Nanobody variants against a UPF0033 domain protein

The target is a UPF0033 domain-containing protein from Eubacteriales.

Target sequence: MDNLIDARGLACPEPVIMVQQAVKKSNDFQIIVDNNIAVQNITRFCNNKGFSITKKDENGEFILHITKK

Starting nanobody, numbered sequentially along the chain: QVQLVESGGGSVQAGGSLRLSCAASGSTSSLSIMGWFRQAPGKEREGVAALIRSIGTTYYADSVKGRFTVSLDNAKNTVYLQMNSLKPEDTALYYCAAAVRGRTTLGDPDSYNYWGQGTQVTVSA

Structure prediction before any mutation:
Amino acid sequence: MDNLIDARGLACPEPVIMVQQAVKKSNDFQIIVDNNIAVQNITRFCNNKGFSITKKDENGEFILHITKK
Amino acid sequence: QVQLVESGGGSVQAGGSLRLSCAASGSTSSLSIMGWFRQAPGKEREGVAALIRSIGTTYYADSVKGRFTVSLDNAKNTVYLQMNSLKPEDTALYYCAAAVRGRTTLGDPDSYNYWGQGTQVTVSA
Repeated sequence: MDNLIDARGLACPEPVIMVQQAVKKSNDFQIIVDNNIAVQNITRFCNNKGFSITKKDENGEFILHITKK
Repeated sequence: QVQLVESGGGSVQAGGSLRLSCAASGSTSSLSIMGWFRQAPGKEREGVAALIRSIGTTYYADSVKGRFTVSLDNAKNTVYLQMNSLKPEDTALYYCAAAVRGRTTLGDPDSYNYWGQGTQVTVSA
């Protein structure tokens, strides 16, 4: 099954914590969030770890696709 | 407060097609993710396909990509699974599942809030 984590409605820092746990288990997954603060925090984490991240904006919901190099 | 009822299961020869339906009733406005799981005898329940209701994005297990399509009719509160090019290894009890917003992992059955009773799909060689 494709790995998507639904973190919509969750307060900082829960979405980035979920990403931190997910990268221990998967090399390729997605997370959906509903605010730009979560996007920024997850992007910073991915950049610091050298993970690839792309964003798709879907009417104020953001699908982030994260892959480990 | 949500009931899910599957239909459309049956027996088919390999290479054939089936379309499963899952009618949702009750407090359906809270449903955010809808999808399908399956369980073959002696195996764990596995995610097959899921759809994010608000944006229409779909996700599939690698074993079914290109063969199965999940879709939603919001007016009927019904999610479908079109299964093409069926193989004997697709034989399983297929369950409809639904989740409310947040804290769901698509492939994790424990993160879903509502389940149907299951409908049997049998694919003969």

All complex structures here are computed, and the effects on binding are predictions drawn from them, not measurements.

The first variant, T105V+Y112W, is predicted to improve binding. Both edits lie in the binder's CDR3. Residue 105 only grazes target L4 and I5, whether threonine or valine, and residue 112 has no persistent contact in either form. Elsewhere, binder A50 comes to rest against target M1. Valine may suit the nonpolar surroundings, but the contacts offer little explanation and do not separate the edits. This variant becomes the working design.

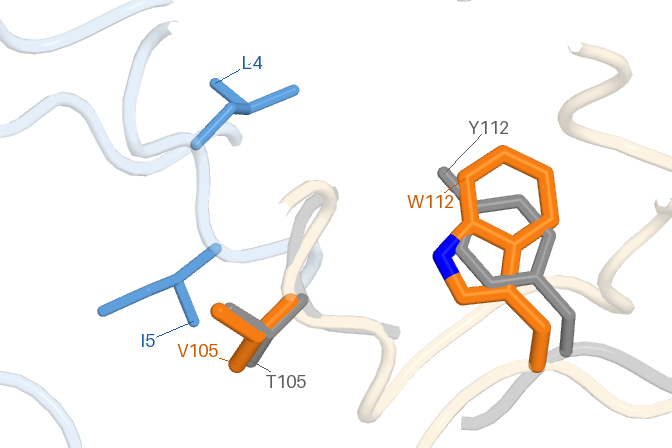
T105V+Y112W with target L4 and I5, showing old side chains in gray, new ones in orange and target residues in blue. Only one of the repeated predictions is pictured each time, with dashes for its possible hydrogen bonds; the discussion ignores those that don't recur across predictions.

V100P+L106V+G107T, also in CDR3, is predicted to improve binding further. Residue 100 stays at the margin of target D6, and V106 keeps the leucine's backbone pairing and side-chain contact with target L4. The clearest difference is at 107, where glycine merely brushed target M1. Threonine lies against target N3 and hydrogen-bonds to it through both backbone and side chain, plausibly securing the end of the paired segment. In CDR2, I52 and I55 gain contact with target I32, although Y59 loses its hydrogen bond to target Q30. All three edits are carried forward, with the credit shared.

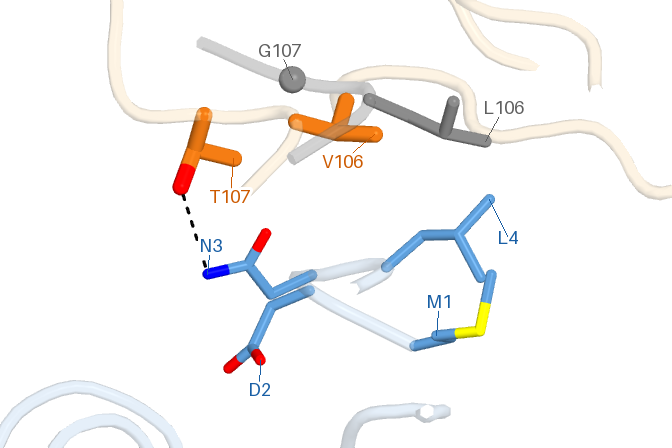
L106V and G107T beside target M1, D2, N3 and L4.

With Y59R+G102D+V106I, the prediction is that binding is severely impaired. R59 trades the tyrosine's contacts with target N3 and L4 for a salt bridge to target D2 and a hydrogen bond to target Q30. In CDR3, D102 loses the glycine's backbone hydrogen bond to target D6 and puts a carboxylate near that acidic residue. I106 still pairs with target L4. Lost aromatic packing and a disturbed backbone could both contribute, and the new salt bridge does not rescue the combination. The working design is unchanged.

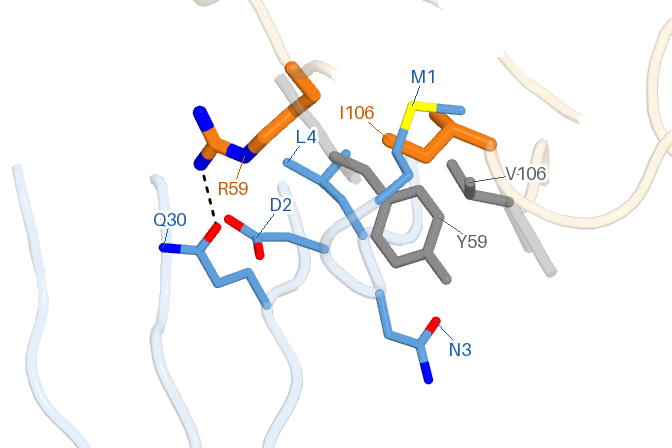
Y59R and V106I with target M1 through L4 and Q30.

The single CDR2 edit I52L is predicted to improve binding. Leucine keeps the isoleucine's hydrophobic contacts with target L4 and I32 and also reaches target D6 and R8. Around it, the backbones of binder S32 and R53 form hydrogen bonds to target R8, while S54 gives up its own. Binder G102 switches from target D6 to the backbone of R8. Removing the branch next to the main chain may let the loops settle more favorably around this arginine. L52 joins the working design.

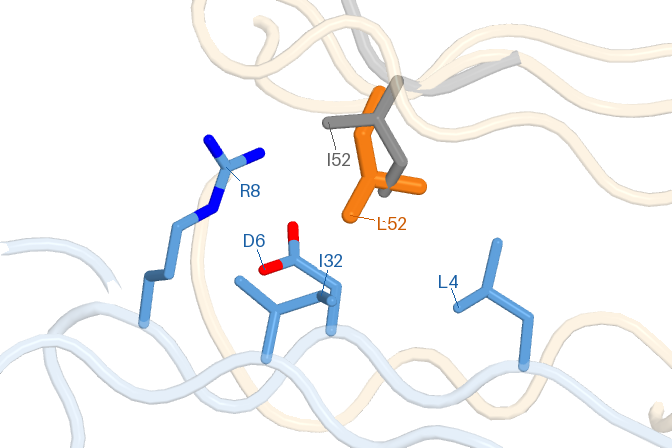
I52L among target L4, D6, R8 and I32.

Y59V is predicted to impair binding greatly. The binder's tyrosine covers target N3 and L4, whereas valine touches M1, D2 and L4 and leaves N3. Binder T57 also loses contact with target L4, and binder S32 loses a hydrogen bond to target R8. A small hydrophobic group apparently cannot replace the broad ring here, even with new contacts to the target's N-terminus. Tyrosine is retained.

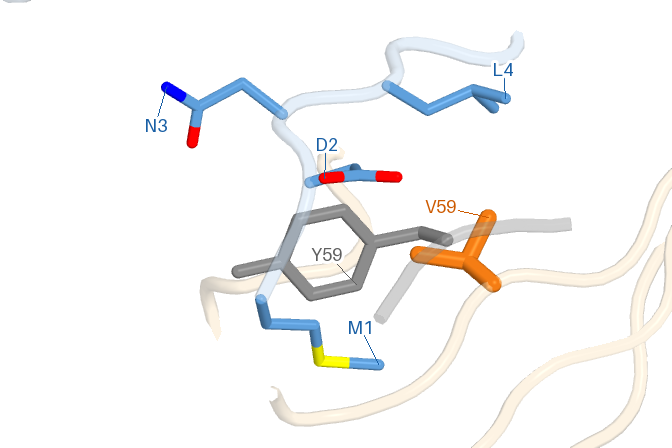
Y59V next to target M1, D2, N3 and L4.

For R101I in CDR3, predicted binding is essentially unchanged. The binder's arginine forms salt bridges with target D34 and E61, but it also presses against the like-charged target R8. Isoleucine gives up the attraction and the repulsion together while lying against target R8 and G9. These effects may roughly cancel, which suggests that the charge is dispensable if nonpolar contact remains. The working design keeps R101.

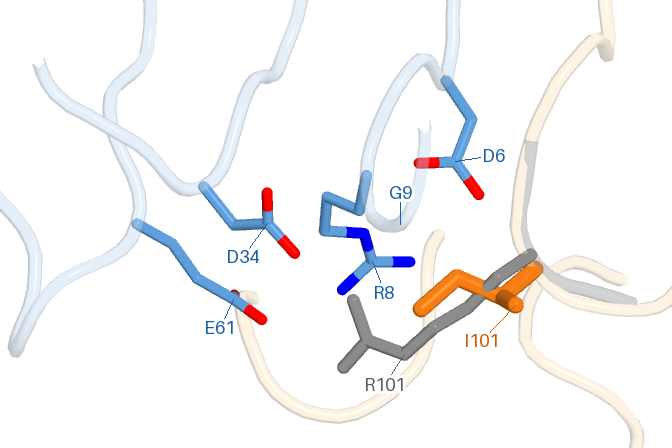
R101I with target D6, R8, G9, D34 and E61.

R101N+T104S is predicted to impair binding sharply. Asparagine loses the salt bridges, as isoleucine did, but makes only glancing contact with target R8. At binder position 104, serine preserves the backbone pairing with target D6, though it lacks threonine's branch, which favors an extended chain. The comparison with R101I points toward lost packing at 101, a looser backbone at 104, or both. Neither edit is kept.

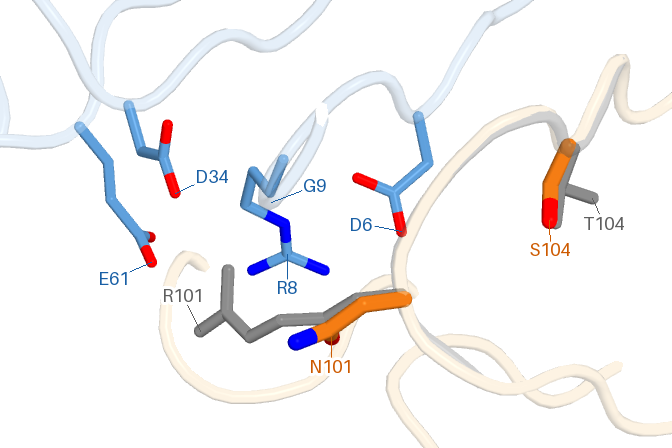
R101N+T104S near target D6, R8, G9, D34 and E61.

A large impairment of binding is predicted for T107A. The binder's threonine both rests on target N3 and hydrogen-bonds to it, while alanine does neither and only skims target D2. The neighbors loosen too, with binder Y59 leaving target N3 and binder V105 leaving target I5. Because this edit stands alone, it is good evidence that T107 helps anchor this end of the interface, and the threonine stays.

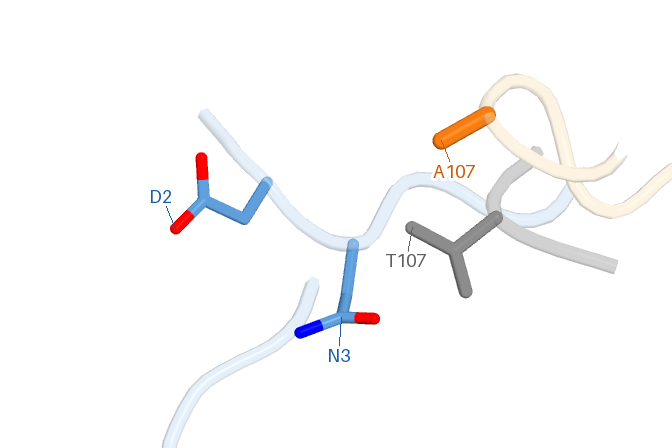
T107A beside target D2 and N3.

L52P is predicted to improve binding. Proline keeps the contacts with target L4 and I32 but no longer reaches D6 or R8, so the leucine's longer reach is not essential. The rest of CDR2 engages more closely: I55 regains target I32, the G56 backbone hydrogen-bonds to target E58, and T57 hydrogen-bonds to target Q30. Binder R103 does lose its backbone pairing with target D6. The proline ring probably favors a loop shape that fits the target's sheet, and like leucine it lacks isoleucine's branch beside the backbone. The working design now carries P52.

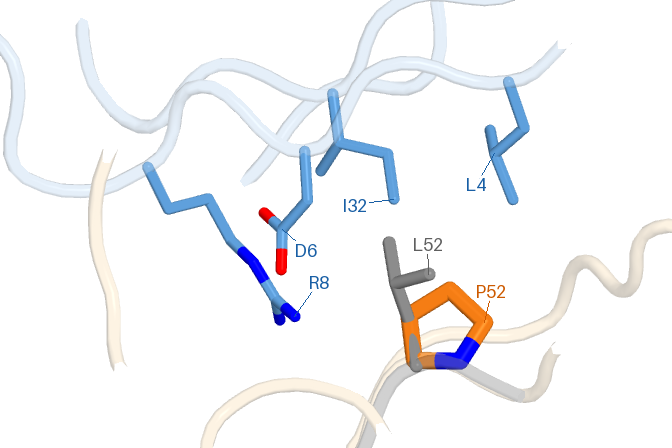
L52P with target L4, D6, R8 and I32.

The pair S54E+T104Y is predicted to impair binding substantially. Binder S54 in CDR2 sits loosely by target E61, and glutamate remains at the fringe of E61 and R8 without forming a salt bridge. Y104 keeps the backbone pairing with target D6 but gains nothing from its ring. Repulsion between the glutamates or poor accommodation of the tyrosine is possible, though the contacts establish neither. The variant is set aside.

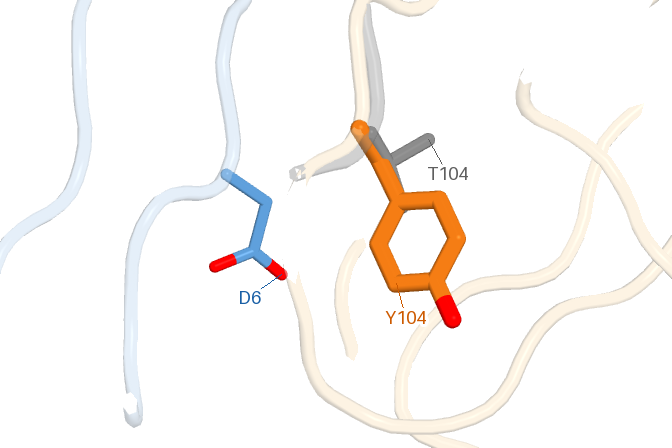
T104Y beside target D6.

G102I+T107Y is predicted to impair binding severely. No reliable bound arrangement emerges, so the new contacts cannot be described. In the working design, G102 pairs with the backbone of target R8 and T107 holds target N3. Bulky replacements could disturb both ends of this CDR3 segment at once, and neither is adopted.

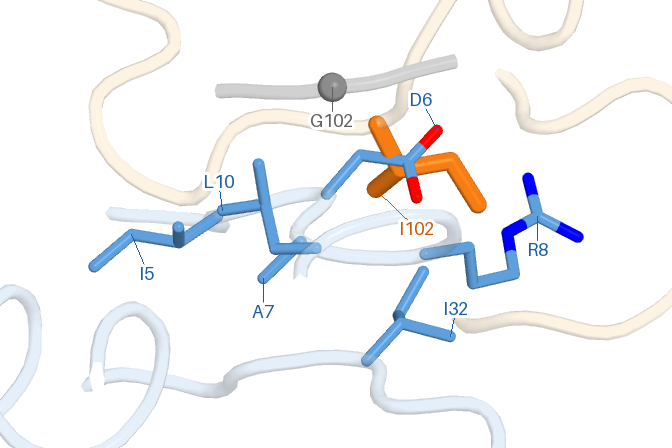
G102I laid onto the working design's pose, with target I5 through R8, L10 and I32.

Predicted binding is also greatly impaired by S54T+G102Q+V106P, and again the binder's placement is uncertain. Position 54 previously had little contact. Glutamine adds a side chain where binder G102 approaches the backbone of target R8, and proline removes the amide hydrogen at 106, a residue that pairs with target L4. Either could disrupt the backbone recognition. The working design stands.

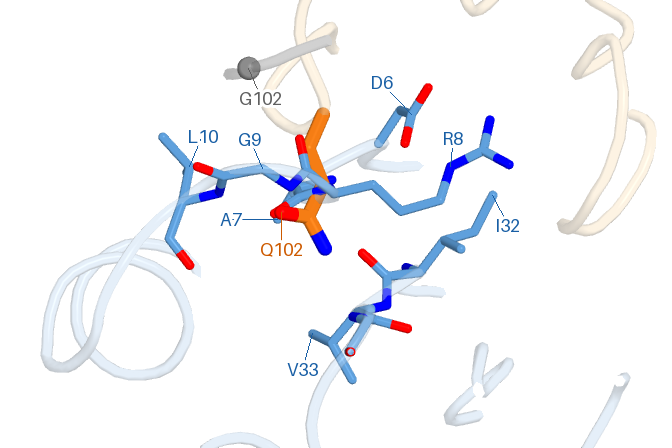
G102Q laid onto the working design's pose, with target D6 through L10 and I32 through D34.

On its own, V106I is predicted to impair binding. Isoleucine makes the same backbone pairing and side-chain contact with target L4 as valine, and binder Y59 and V105 even add contacts with target M1 and I5. The contacts therefore do not explain the loss, although the extra carbon may fit less comfortably. The effect is smaller than that of Y59R+G102D+V106I, suggesting that the other edits contributed there. V106 remains.

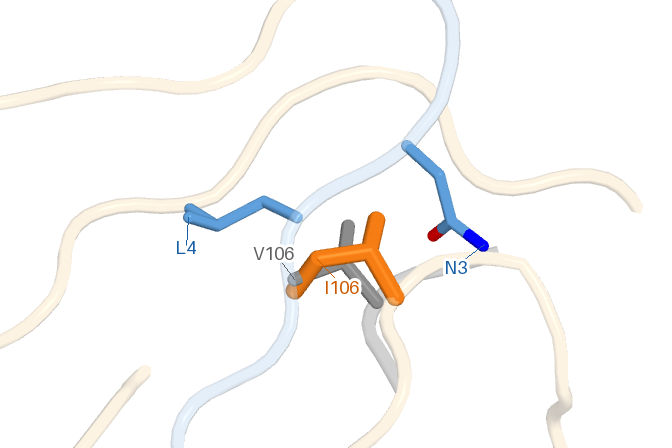
V106I against target N3 and L4.

T57S leaves predicted binding about where it was. In CDR2, serine preserves the hydrogen bond to target Q30 and the contact with target I63, while losing the threonine's contacts with target L4 and I32. The methyl group thus seems to add little, and the shared hydroxyl may be the more useful feature. With no clear gain, T57 is kept.

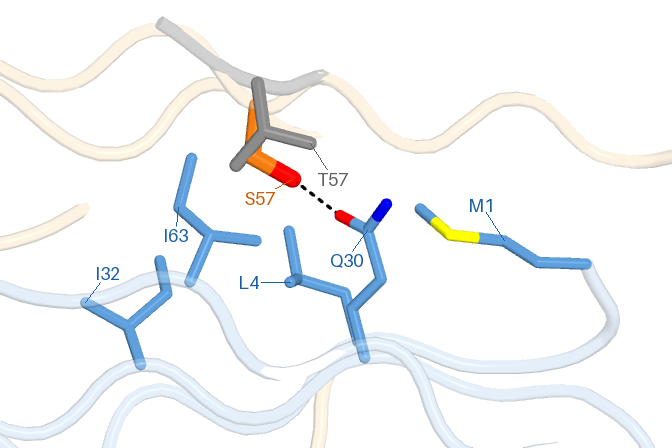
T57S with target M1, L4, Q30, I32 and I63.

The CDR3 variant T104R+V106S+T107Y is predicted to impair binding, and the binder shifts on the target. R104 leaves the backbone of target D6 for a salt bridge with E14 and contact with M18 on the target's helix. S106 largely lets go of target L4, whose backbone now pairs with Y107. The tyrosine still touches target N3 but lacks the threonine's hydrogen bonds to it. Binder P52 and T57 also lose target L4. The helix contacts apparently do not repay the displaced pairing and lost hydrophobic contact, so the edits are dropped.

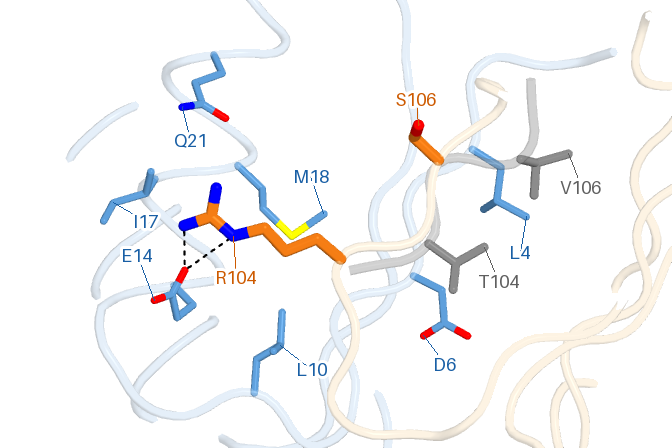
T104R and V106S, with the old binder laid onto the new pose, near target L4, D6, E14 and M18.

T104V+V105Y has no appreciable predicted effect on binding. V104, branched like threonine, maintains the backbone pairing with target D6. Where binder V105 made only light contacts, tyrosine lies against target I5 and M18 and hydrogen-bonds to the M18 backbone. There is evidently room for a ring here, but the added contacts bring no net advantage in this pair. The working design stays as it is.

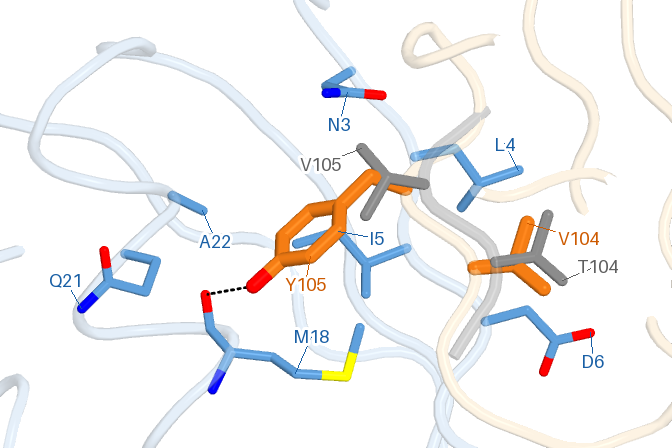
T104V+V105Y with target N3 through D6, M18, Q21 and A22.

Predicted binding is much the same with T58M. Threonine and methionine at this CDR2 position both remain peripheral to target M1 and L4, so the longer side chain probably finds nothing to grip. The edit is not carried forward.

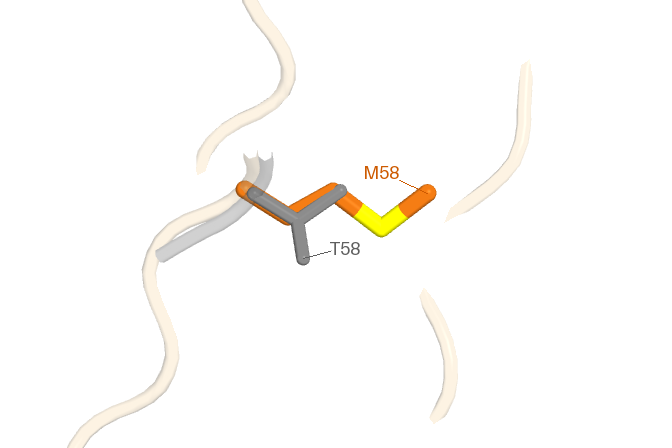
T58M, with no target residue close enough to be drawn.

Y59N+G102I is predicted to impair binding heavily, and it yields no dependable model of the complex. Asparagine removes the ring that covers target D2, N3 and L4, while isoleucine replaces the glycine paired with target R8. Both positions have featured in earlier large losses, and either edit could be responsible. Both are rejected.

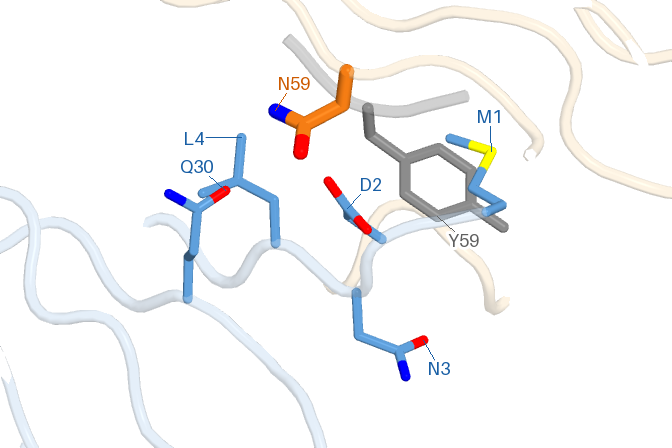
Y59N beside target M1 through L4 and Q30.

The best design overall is the one reached with L52P. Relative to the start it carries I52P+V100P+T105V+L106V+G107T+Y112W. It is predicted to improve binding greatly, and its interface is modelled with confidence.

Final sequence: QVQLVESGGGSVQAGGSLRLSCAASGSTSSLSIMGWFRQAPGKEREGVAALPRSIGTTYYADSVKGRFTVSLDNAKNTVYLQMNSLKPEDTALYYCAAAPRGRTVVTDPDSWNYWGQGTQVTVSA

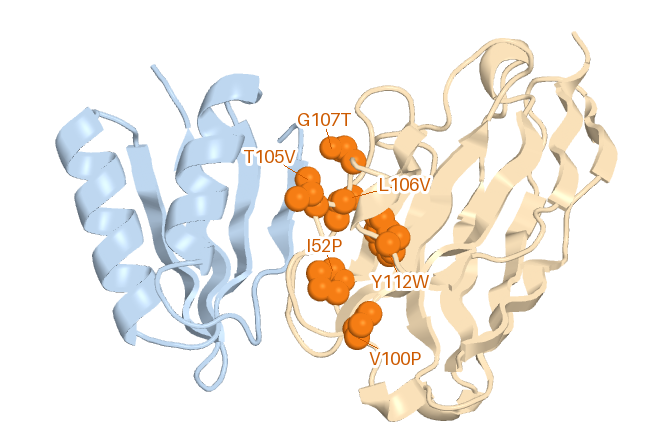
The final complex, with the target in pale blue, the binder in pale orange and side chains that differ from the start as orange spheres.

The predictions favor a binder whose CDR3 runs along the target's N-terminal strand and the loop after it, pairing backbone to backbone through G102 with target R8, residue 104 with target D6 and V106 with target L4. Threonine at 107 secures target N3. Valine is preferred to isoleucine at 106, and a small branched residue suits 104. Glycine is the safest choice at 102, since every variant replacing it fares much worse, although always alongside other edits.

In CDR2, the predictions favor proline at 52 against target L4 and I32, a hydrophobic I55 near target I32 and I63, a hydroxyl at 57 for target Q30, and tyrosine at 59 across target D2 to L4. Binder S32 and the R53 backbone hydrogen-bond to target R8, while binder R103 meets E14 and M18 on the target's helix. Position 101 accepts arginine or isoleucine, both of which lie against target R8, and positions 58 and 105 appear tolerant. The changes to avoid are shrinking Y59, stripping T107 of its hydrogen bonds, crowding position 102, and trading backbone pairing or hydrophobic contact for a new salt bridge.